# Side-chain swaps in a minibinder for a DUF3277 family protein

The target is a DUF3277 family protein from Ammoniphilus, or possibly one domain of it.

Target sequence: MQLKDKSLNGVVQTFTLVDSTLTQQGFKRCGKVDAVTYQLNIQDSATQSMYTLIIPTRLESSSSSSPFMVRIGKPLLKKDGRTHKLKPSLKIPESILSAVQSKIAEIADYLQVQK

Starting minibinder: MSERERLDAEIRRLYREFERVLEKYARKNGDREMARRLLRALDEGDSEELARLLRKLDAPFFWEFASIVDKYLEAKRRRQ

Here is the predicted structure of the unmutated complex.
């Protein structure tokens, strides 16, 4: 499930700034050299459900200022890697969605200020 | 301390960190030729060669080296 995001998708920054920002926020690196994904687990204590916020990145061409620029893609939200094909679209509690959107906005704000 | 002195200290620190990771890489992979090429590319400031070589590494080494290289090249650029 892709999240609506106008502030983070398409941001281009150095690998170091993106990586340090996301790992300081508790994200874990996954994926390949060219396509690092950052994943954060979010537990809903009310339902015991686990959600994963995924921020995909791709390695861009090197620039004169940095050999490792990354482009941030659209954030995704998954429910614990488990699919219930019958109820995918309406299972996200509003409190979880709000917290995720707030986290995304915070990250985007930090990265844009550092530009 | 002056901005120049801070940059020089940071450059030295990052160079030592790079060497530390190079030794870890060489021990684990038995590939001292790649380690020598990486160090030469860093010494020459050859960012294209560094990017080319680092992309050939396993992802954990790439992530570790890329962070160091980014900071090192930025500090060198600001020092000029």
């Amino acid at each position: 499930m892709q999240l609506k995001d106008k502030s983070l998708n398409g941001v281009v920054q150095t690998f170091t700034l993106v990586d340090s920002t996301l790992t300081q926020q508790g994200f874990k690196r996954c994926g390949k050299v060219d396509a690092v994904t950052y994943q954060l687990n979010i537990q809903d204590s009310a339902t015991q459900s686990m959600y994963t916020l995924i921020i995909p990145t791709r390695l861009e061409s090197s620039s004169s200022s940095s050999p490792f620029m990354v482009r941030i893609g659209k954030p995704l939200l998954k429910k614990d890697g488990r699919t219930h094909k019958l109820k995918p679209s309406l299972k996200i509690p509003e409190s979880i969605l709000s917290a995720v959107q707030s986290k995304i906005a915070e990250i985007a704000d930090y990265l844009q200020v550092q530009k | 301390m002056s901005e120049r002195e801070r940059l020089d200290a940071e450059i030295r620190r990052l160079y030592r960190e790079f060497e530390r990771v190079l030794e870890k890489y060489a021990r684990k992979n038995g590939d001292r030729e790649m380690a020598r090429r990486l160090l030469r590319a860093l010494d020459e400031g050859d960012s294209e060669e560094l990017a080319r070589l680092l992309r050939k590494l396993d992802a954990p080494f790439f992530w570790e080296f890329a962070s160091i290289v980014d900071k090192y090249l930025e500090a060198k650029r600001r020092r000029q």

All structures and effects on binding here are computational predictions, not measurements.

## 1. F62L/K71V

Problem: How does the starting design fare with F62L/K71V, two swaps in its fourth helix?

Solution: Predicted affinity falls. Originally, binder Phe62 rests against the target's Val33, Leu59 and Phe68, and binder Lys71 against target Thr16. Both replacements are smaller and may cover less surface, but the mutant cannot be placed reliably, and either swap could be responsible.

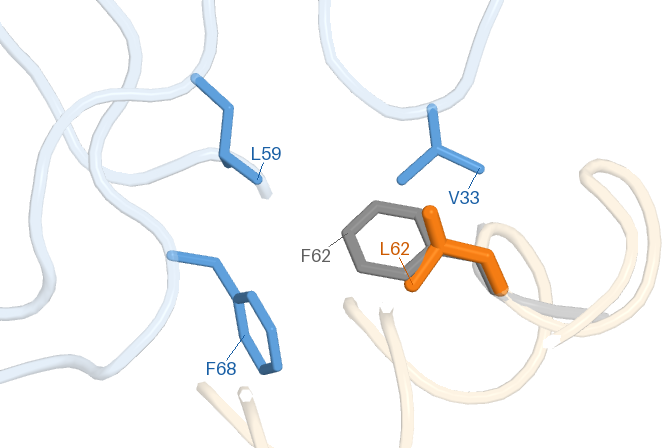
F62L, overlaid on the earlier design's pose near target Val33, Leu59 and Phe68, with the old side chain gray, the new one orange and target residues blue. These views use one predicted model apiece and draw its polar contacts as dashes; a bond that most other predictions lack is treated as absent in the text.

## 2. D70N

Problem: D70N turns an acid in helix 4 into an amide of similar size. What happens?

Solution: Predicted affinity falls. Binder Asp70 hydrogen-bonds to target Thr16, including its backbone, and to Ser66, while also touching Phe68. Asparagine loses the charge and trades an acceptor oxygen for a donor group, which may suit these partners poorly. Its own contacts are unknown because the binding position becomes uncertain.

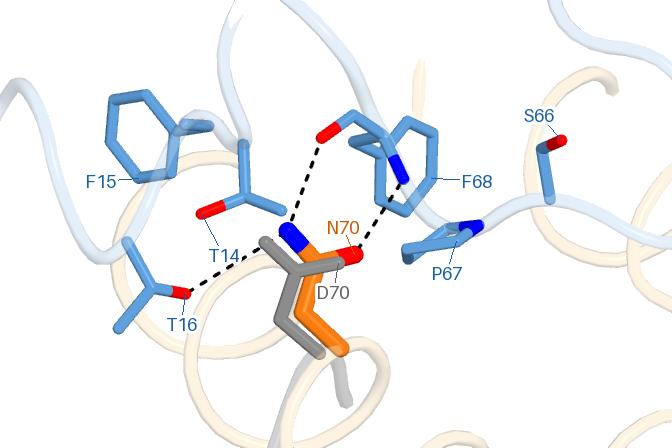
D70N beside target Thr16, Ser66 and Phe68.

## 3. A66M

Problem: What follows when A66M puts a long, flexible side chain in helix 4?

Solution: The swap lowers predicted affinity. Binder Ala66 sits against the target's Phe15 and Phe68 rings. Methionine is hydrophobic enough for such neighbors but may need more room than they leave, and the mutant has no dependable modelled pose.

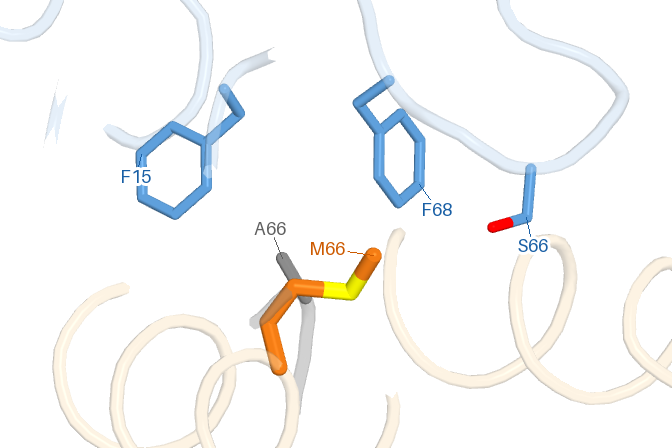
A66M with target Phe15 and Phe68.

## 4. D70P/L73M

Problem: How does D70P/L73M, changing neighboring turns of helix 4, compare with the starting design?

Solution: Its predicted affinity is lower. Proline cannot reproduce binder Asp70's side-chain hydrogen bonds to target Thr16 and Ser66, and it tends to kink helices. The other swap alters binder Leu73, which leans on target Pro67. With the mutant's placement unresolved, their effects cannot be separated.

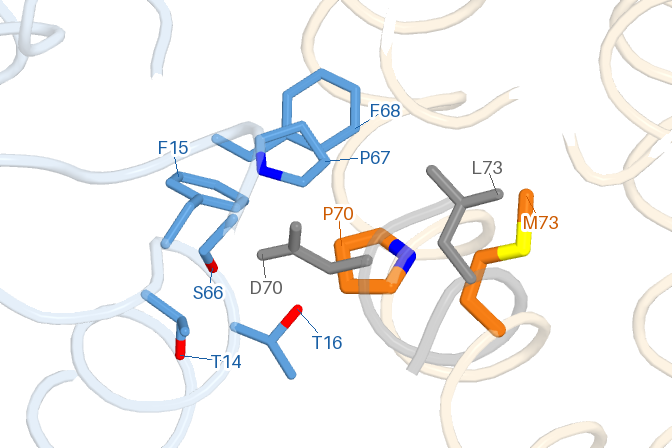
D70P/L73M near target Thr16, Ser66, Pro67 and Phe68.

## 5. F62L

Problem: What does F62L do by itself?

Solution: Predicted affinity falls, so this swap is costly even without K71V. The binder again lacks a well-defined position. Leucine keeps the hydrophobic character, which suggests that the target's Val33, Leu59 and Phe68 favor the broad, flat ring of phenylalanine.

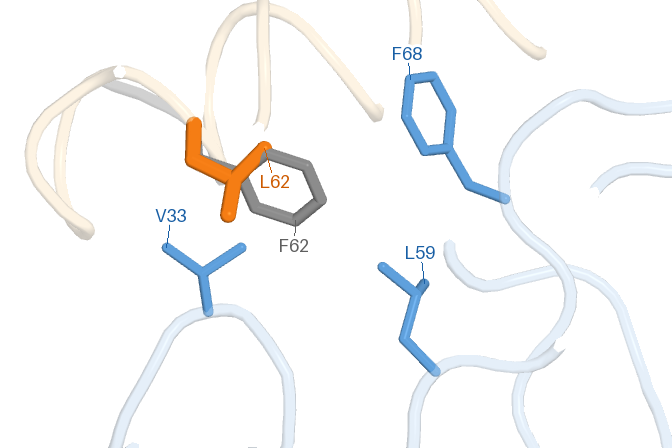
F62L overlaid on the earlier design's pose, with target Val33, Leu59 and Phe68.

## 6. W63Y

Problem: W63Y exchanges one aromatic residue for another in helix 4. Does it matter?

Solution: Predicted affinity is about unchanged, and the starting design stays the best design so far. Binder Trp63 reaches target Phe15, Arg29, Cys30 and Val36, whereas tyrosine keeps only Phe15 and Arg29. Elsewhere, binder Phe62 gains target Phe15 and binder Lys71 leaves target Thr16. Tryptophan's extra reach appears dispensable, or else these shifts offset its loss.

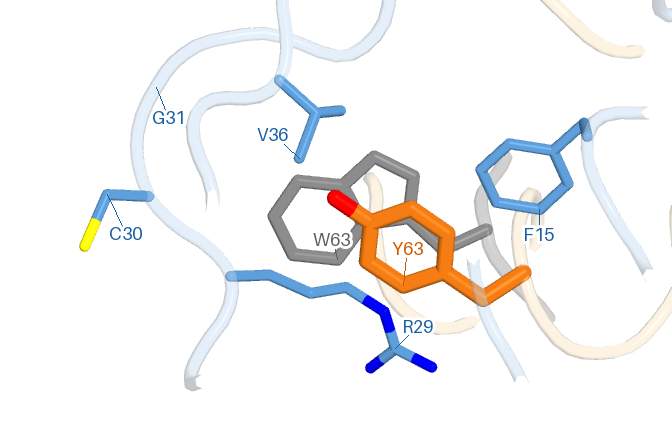
W63Y among target Phe15, Arg29, Cys30 and Val36.

## 7. F62H/A66S

Problem: What is the effect of F62H/A66S, which makes two helix 4 positions more polar?

Solution: Predicted affinity falls. Binder Phe62 and Ala66 together cover the target's Phe15, Val33, Leu59 and Phe68. Histidine and serine would probably bury polar groups against this oily surface, although the mutant's pose is too uncertain to confirm that or to single out either swap.

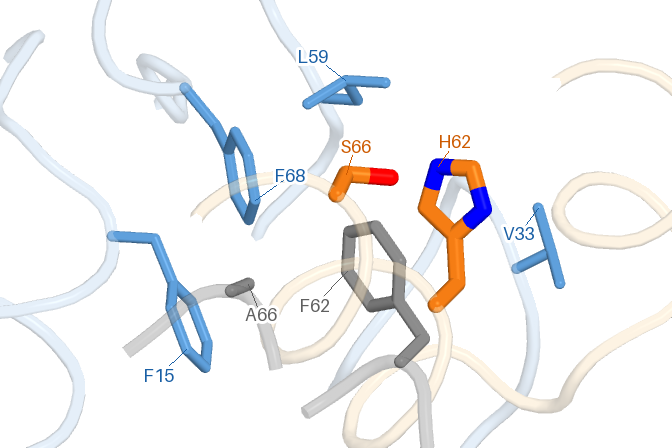
F62H/A66S with target Phe15, Val33, Leu59 and Phe68.

## 8. W63R

Problem: How does the binder respond to the positive charge introduced by W63R?

Solution: Predicted affinity drops, and no trustworthy pose emerges. Binder Trp63 lies against target Arg29 as well as Phe15, Cys30 and Val36. Since neutral tyrosine is tolerated, repulsion from Arg29 or the cost of burying a charge is a plausible cause.

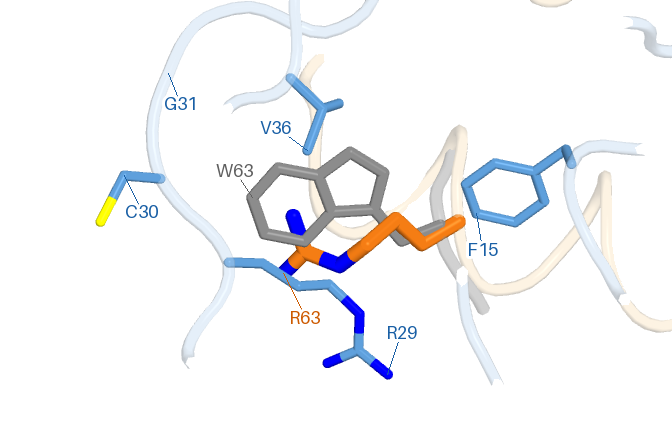
W63R near target Phe15, Arg29, Cys30 and Val36.

## 9. A66P

Problem: A66P brings a compact cyclic residue into helix 4. What is the result?

Solution: Predicted affinity falls. Proline lacks the backbone hydrogen that a helix needs, so it may distort the stretch that holds binder Ala66 against target Phe15 and Phe68. The prediction does not settle where this mutant sits.

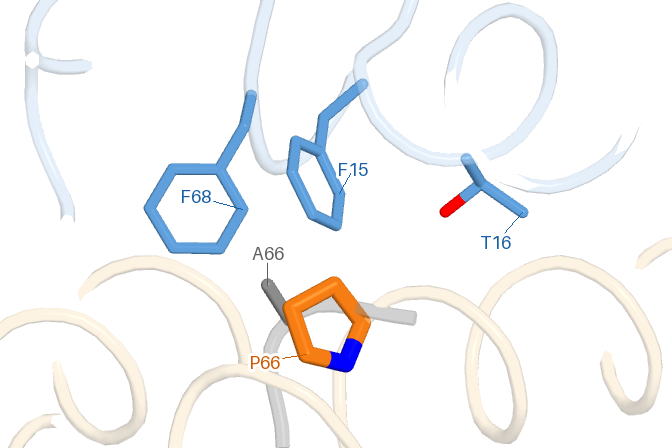
A66P beside target Phe15, Thr16 and Phe68.

## 10. D70M

Problem: What happens when D70M replaces the acid with a nonpolar chain?

Solution: The mutant's predicted affinity is lower, and its placement is unclear. Methionine cannot stand in for binder Asp70's hydrogen bonds to target Thr16 and Ser66. Together with D70N, this suggests that the site favors a carboxylate.

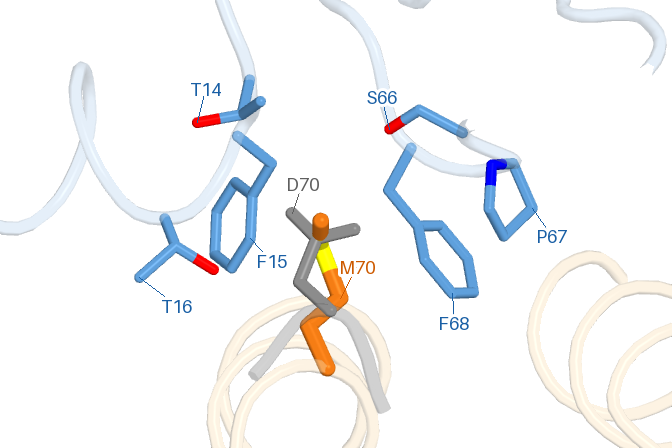
D70M with target Thr16, Ser66 and Phe68.

## 11. F62Y/W63Q

Problem: How do the adjacent swaps F62Y/W63Q affect the binder?

Solution: They reduce predicted affinity. Tyrosine adds a hydroxyl where binder Phe62 meets target Val33, Leu59 and Phe68, while glutamine removes the ring lying against target Phe15 and Arg29. Either could weaken the hydrophobic fit, but there is no reliable pose to distinguish them.

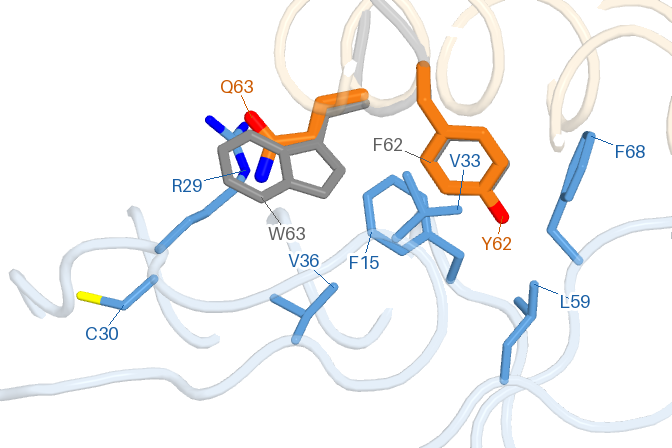
F62Y/W63Q overlaid on the earlier design's pose, near target Phe15, Arg29, Val33, Leu59 and Phe68.

## 12. A51V

Problem: What does A51V, a modest enlargement in helix 3, change?

Solution: Predicted affinity holds about steady, and the swap is not kept. Binder Ala51 touches the target's loop at Phe68, and valine reaches Pro67 as well. There seems to be room here, but an added contact need not bring a benefit.

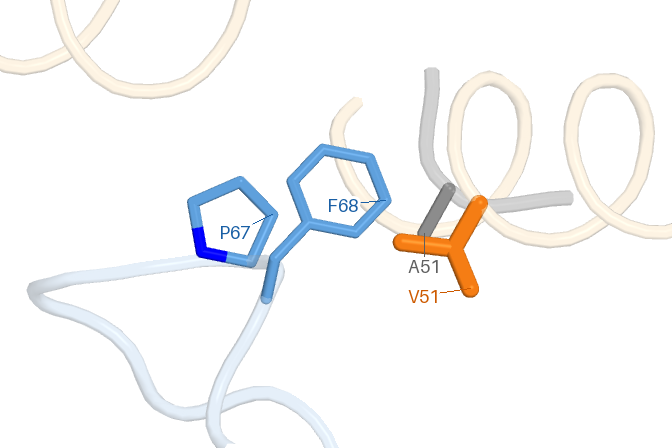
A51V next to target Pro67 and Phe68.

## 13. S67H

Problem: S67H replaces a small hydroxyl side chain in helix 4 with a polar ring. How does it fare?

Solution: Predicted affinity rises, making this mutant the best design so far. Binder Ser67 only grazes target Phe15 and Thr16. Histidine lies against both, extends to Asp19 and hydrogen-bonds to it, although binder Ala51 loses touch with target Phe68. The ring probably helps by filling unused space along the target helix while giving its acid a partner.

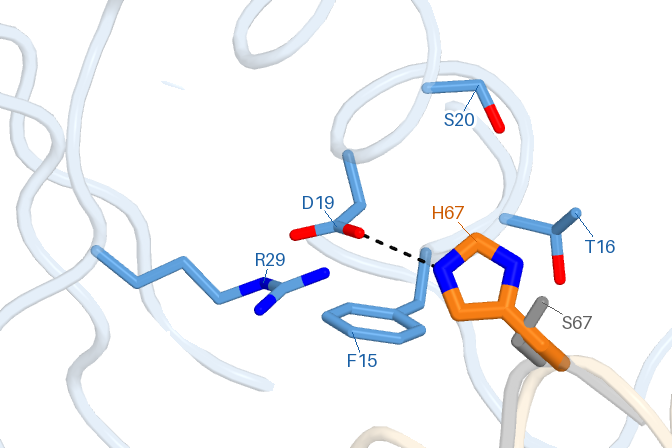
S67H alongside target Phe15, Thr16 and Asp19.

## 14. A66L/V69T

Problem: With His67 in the binder, what does A66L/V69T do?

Solution: Predicted affinity falls relative to the best design so far. Binder Leu66 keeps alanine's contacts with target Phe15 and Phe68 and adds Pro67, while position 69, now threonine, moves from Phe68 to Pro67. Binder Leu50 and Ala51 also gain contacts with that loop. These gains do not explain the decline. Crowding at 66 or added polarity at 69 might, but neither is isolated.

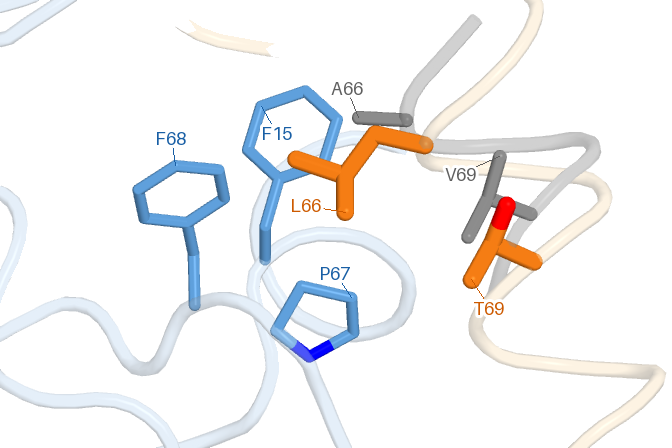
A66L/V69T with target Phe15, Pro67 and Phe68.

## 15. L54A/D70E

Problem: L54A/D70E shortens a helix 3 side chain and lengthens the helix 4 acid. What is the outcome?

Solution: Predicted affinity rises, and both swaps join the best design so far. Binder Ala54 still touches target Phe68, as leucine did. Glu70 retains the carboxylate, the contact with target Thr16 and the hydrogen bond to Ser66, though its bond to Thr16 is less evident than aspartate's.

Elsewhere, binder Ala51 gains target Pro67, Phe62 gains Phe15, and Phe65 gains Phe68, while binder His67 loses target Phe15. The helices may settle better around the target's Phe68, but neither swap can take the credit alone.

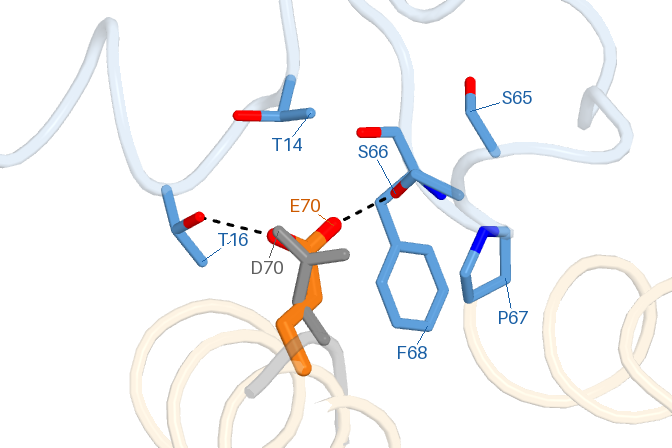
D70E near target Thr16, Ser65, Ser66 and Phe68.

## 16. S47G

Problem: What comes of removing a helix 3 side chain with S47G?

Solution: Predicted affinity hardly moves, so serine stays. Binder position 47 only brushes target Pro67 with either residue, suggesting that this side chain contributes little.

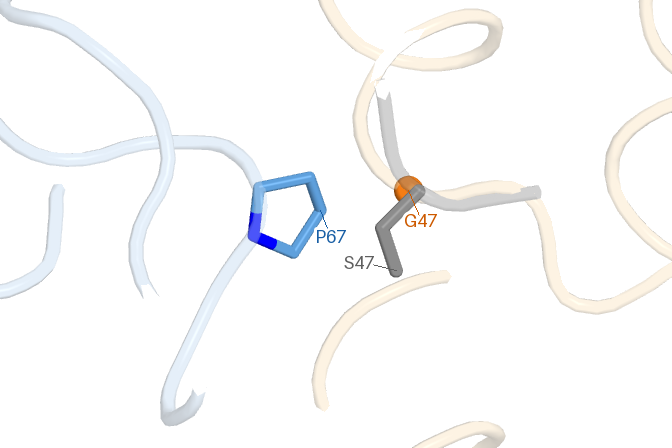
S47G near target Pro67.

## 17. W63T/H67Y

Problem: How does W63T/H67Y, shrinking one helix 4 residue and enlarging another, compare with the best design so far?

Solution: Predicted affinity rises, and both swaps are carried forward. Binder Thr63 preserves tryptophan's remaining contacts, with target Phe15 and Arg29, so a large ring is apparently unnecessary. Tyr67 keeps histidine's contacts with target Thr16 and Asp19, including the hydrogen bond to Asp19, and adds a bond to the Ser20 backbone. That bond is a plausible source of the gain, though the swaps are not tested separately.

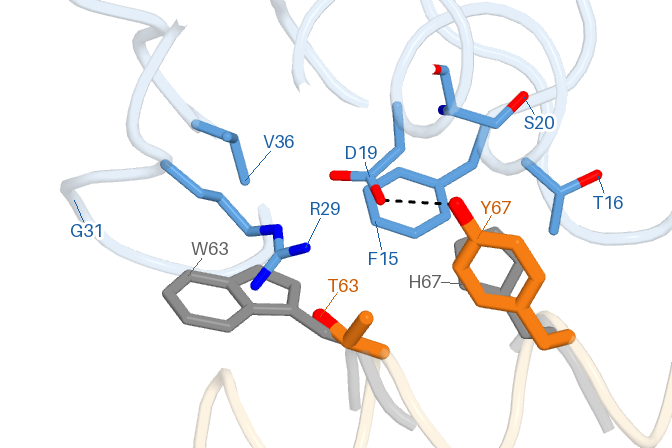
W63T/H67Y with target Phe15, Thr16, Asp19, Ser20 and Arg29.

## 18. Y67F/R77K

Problem: What happens with Y67F/R77K, two chemically conservative swaps in helix 4?

Solution: Predicted affinity falls sharply. Binder Phe67 still lies against target Thr16 and Asp19 and adds Phe15, but it loses tyrosine's hydrogen bonds to Asp19 and the Ser20 backbone. Binder Arg77 bonds to the backbone of target Ser65, whereas lysine finds no lasting contact. The missing hydrogen bonds probably account for the drop, though each swap's share is unknown.

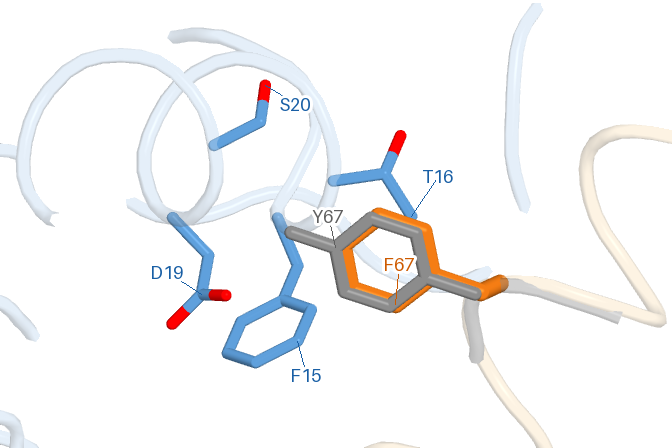
Y67F beside target Phe15, Thr16, Asp19 and Ser20.

## 19. A59L

Problem: A59L puts a larger hydrophobic residue early in helix 4. What does it do?

Solution: Predicted affinity rises, and the swap is kept. Binder Ala59 scarcely reaches target Gly31 and Val33, but leucine nestles against Arg29, Cys30, Val33 and Val36. Filling this largely nonpolar patch seems to outweigh the losses elsewhere: binder Ala51's contact with target Pro67, and hydrogen bonds from binder Arg55 to the target's Glu60 backbone and from binder Glu70 to target Thr16.

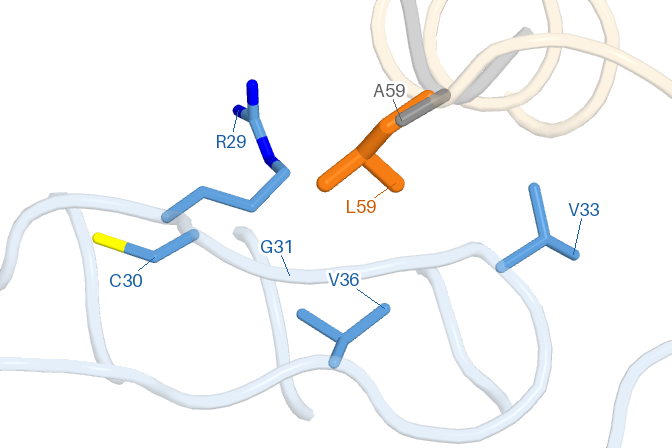
A59L among target Arg29, Cys30, Val33 and Val36.

## What this target wants from a binder

The last mutant is the best overall, differing from the start by L54A/A59L/W63T/S67Y/D70E. Its predicted affinity is far higher, and its interface is modelled with confidence.

Final sequence: MSERERLDAEIRRLYREFERVLEKYARKNGDREMARRLLRALDEGDSEELARLARKLDLPFFTEFAYIVEKYLEAKRRRQ

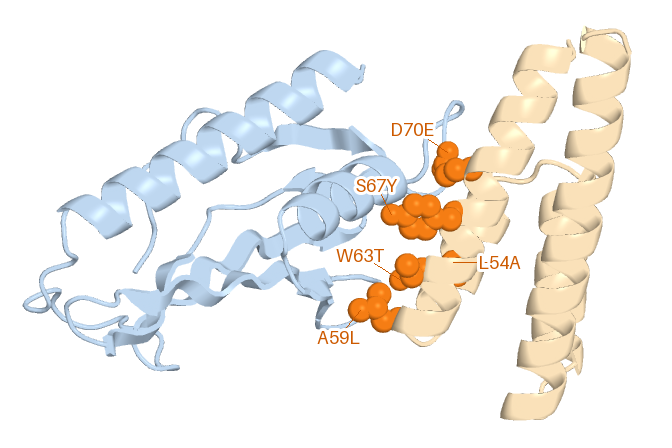
The final complex, with the target pale blue, the binder pale orange and side chains that differ from the start as orange spheres.

The predictions favor a hydrophobic center on binder helix 4. Phenylalanine at 62 and a small alanine at 66 meet the target's Phe15 and Phe68, while leucine at 59 fills the patch around target Val33 and Val36. Binder Ala54, Phe65 and Val69 also surround target Phe68, and binder Leu50 and Leu73 cover target Pro67. Position 63 accepts neutral residues as different as tryptophan, tyrosine and threonine.

Around that center, they favor well-placed hydrogen bonds. Binder position 67 suits a ring that can donate one to target Asp19, with tyrosine in the best design. Position 70 suits an acid facing target Thr16 and Ser66. Arginine at 77 reaches the target's Ser65 backbone, although its individual value is untested.

The predictions argue against leucine at binder position 62, bulk at 66, positive charge at 63, loss of the acid at 70, proline within helix 4, and removing the hydrogen bonds at 67 and 77 together. Polar swaps at 62 also fare poorly, though only in combination with others. The swaps tried at 47 and 51 make little predicted difference.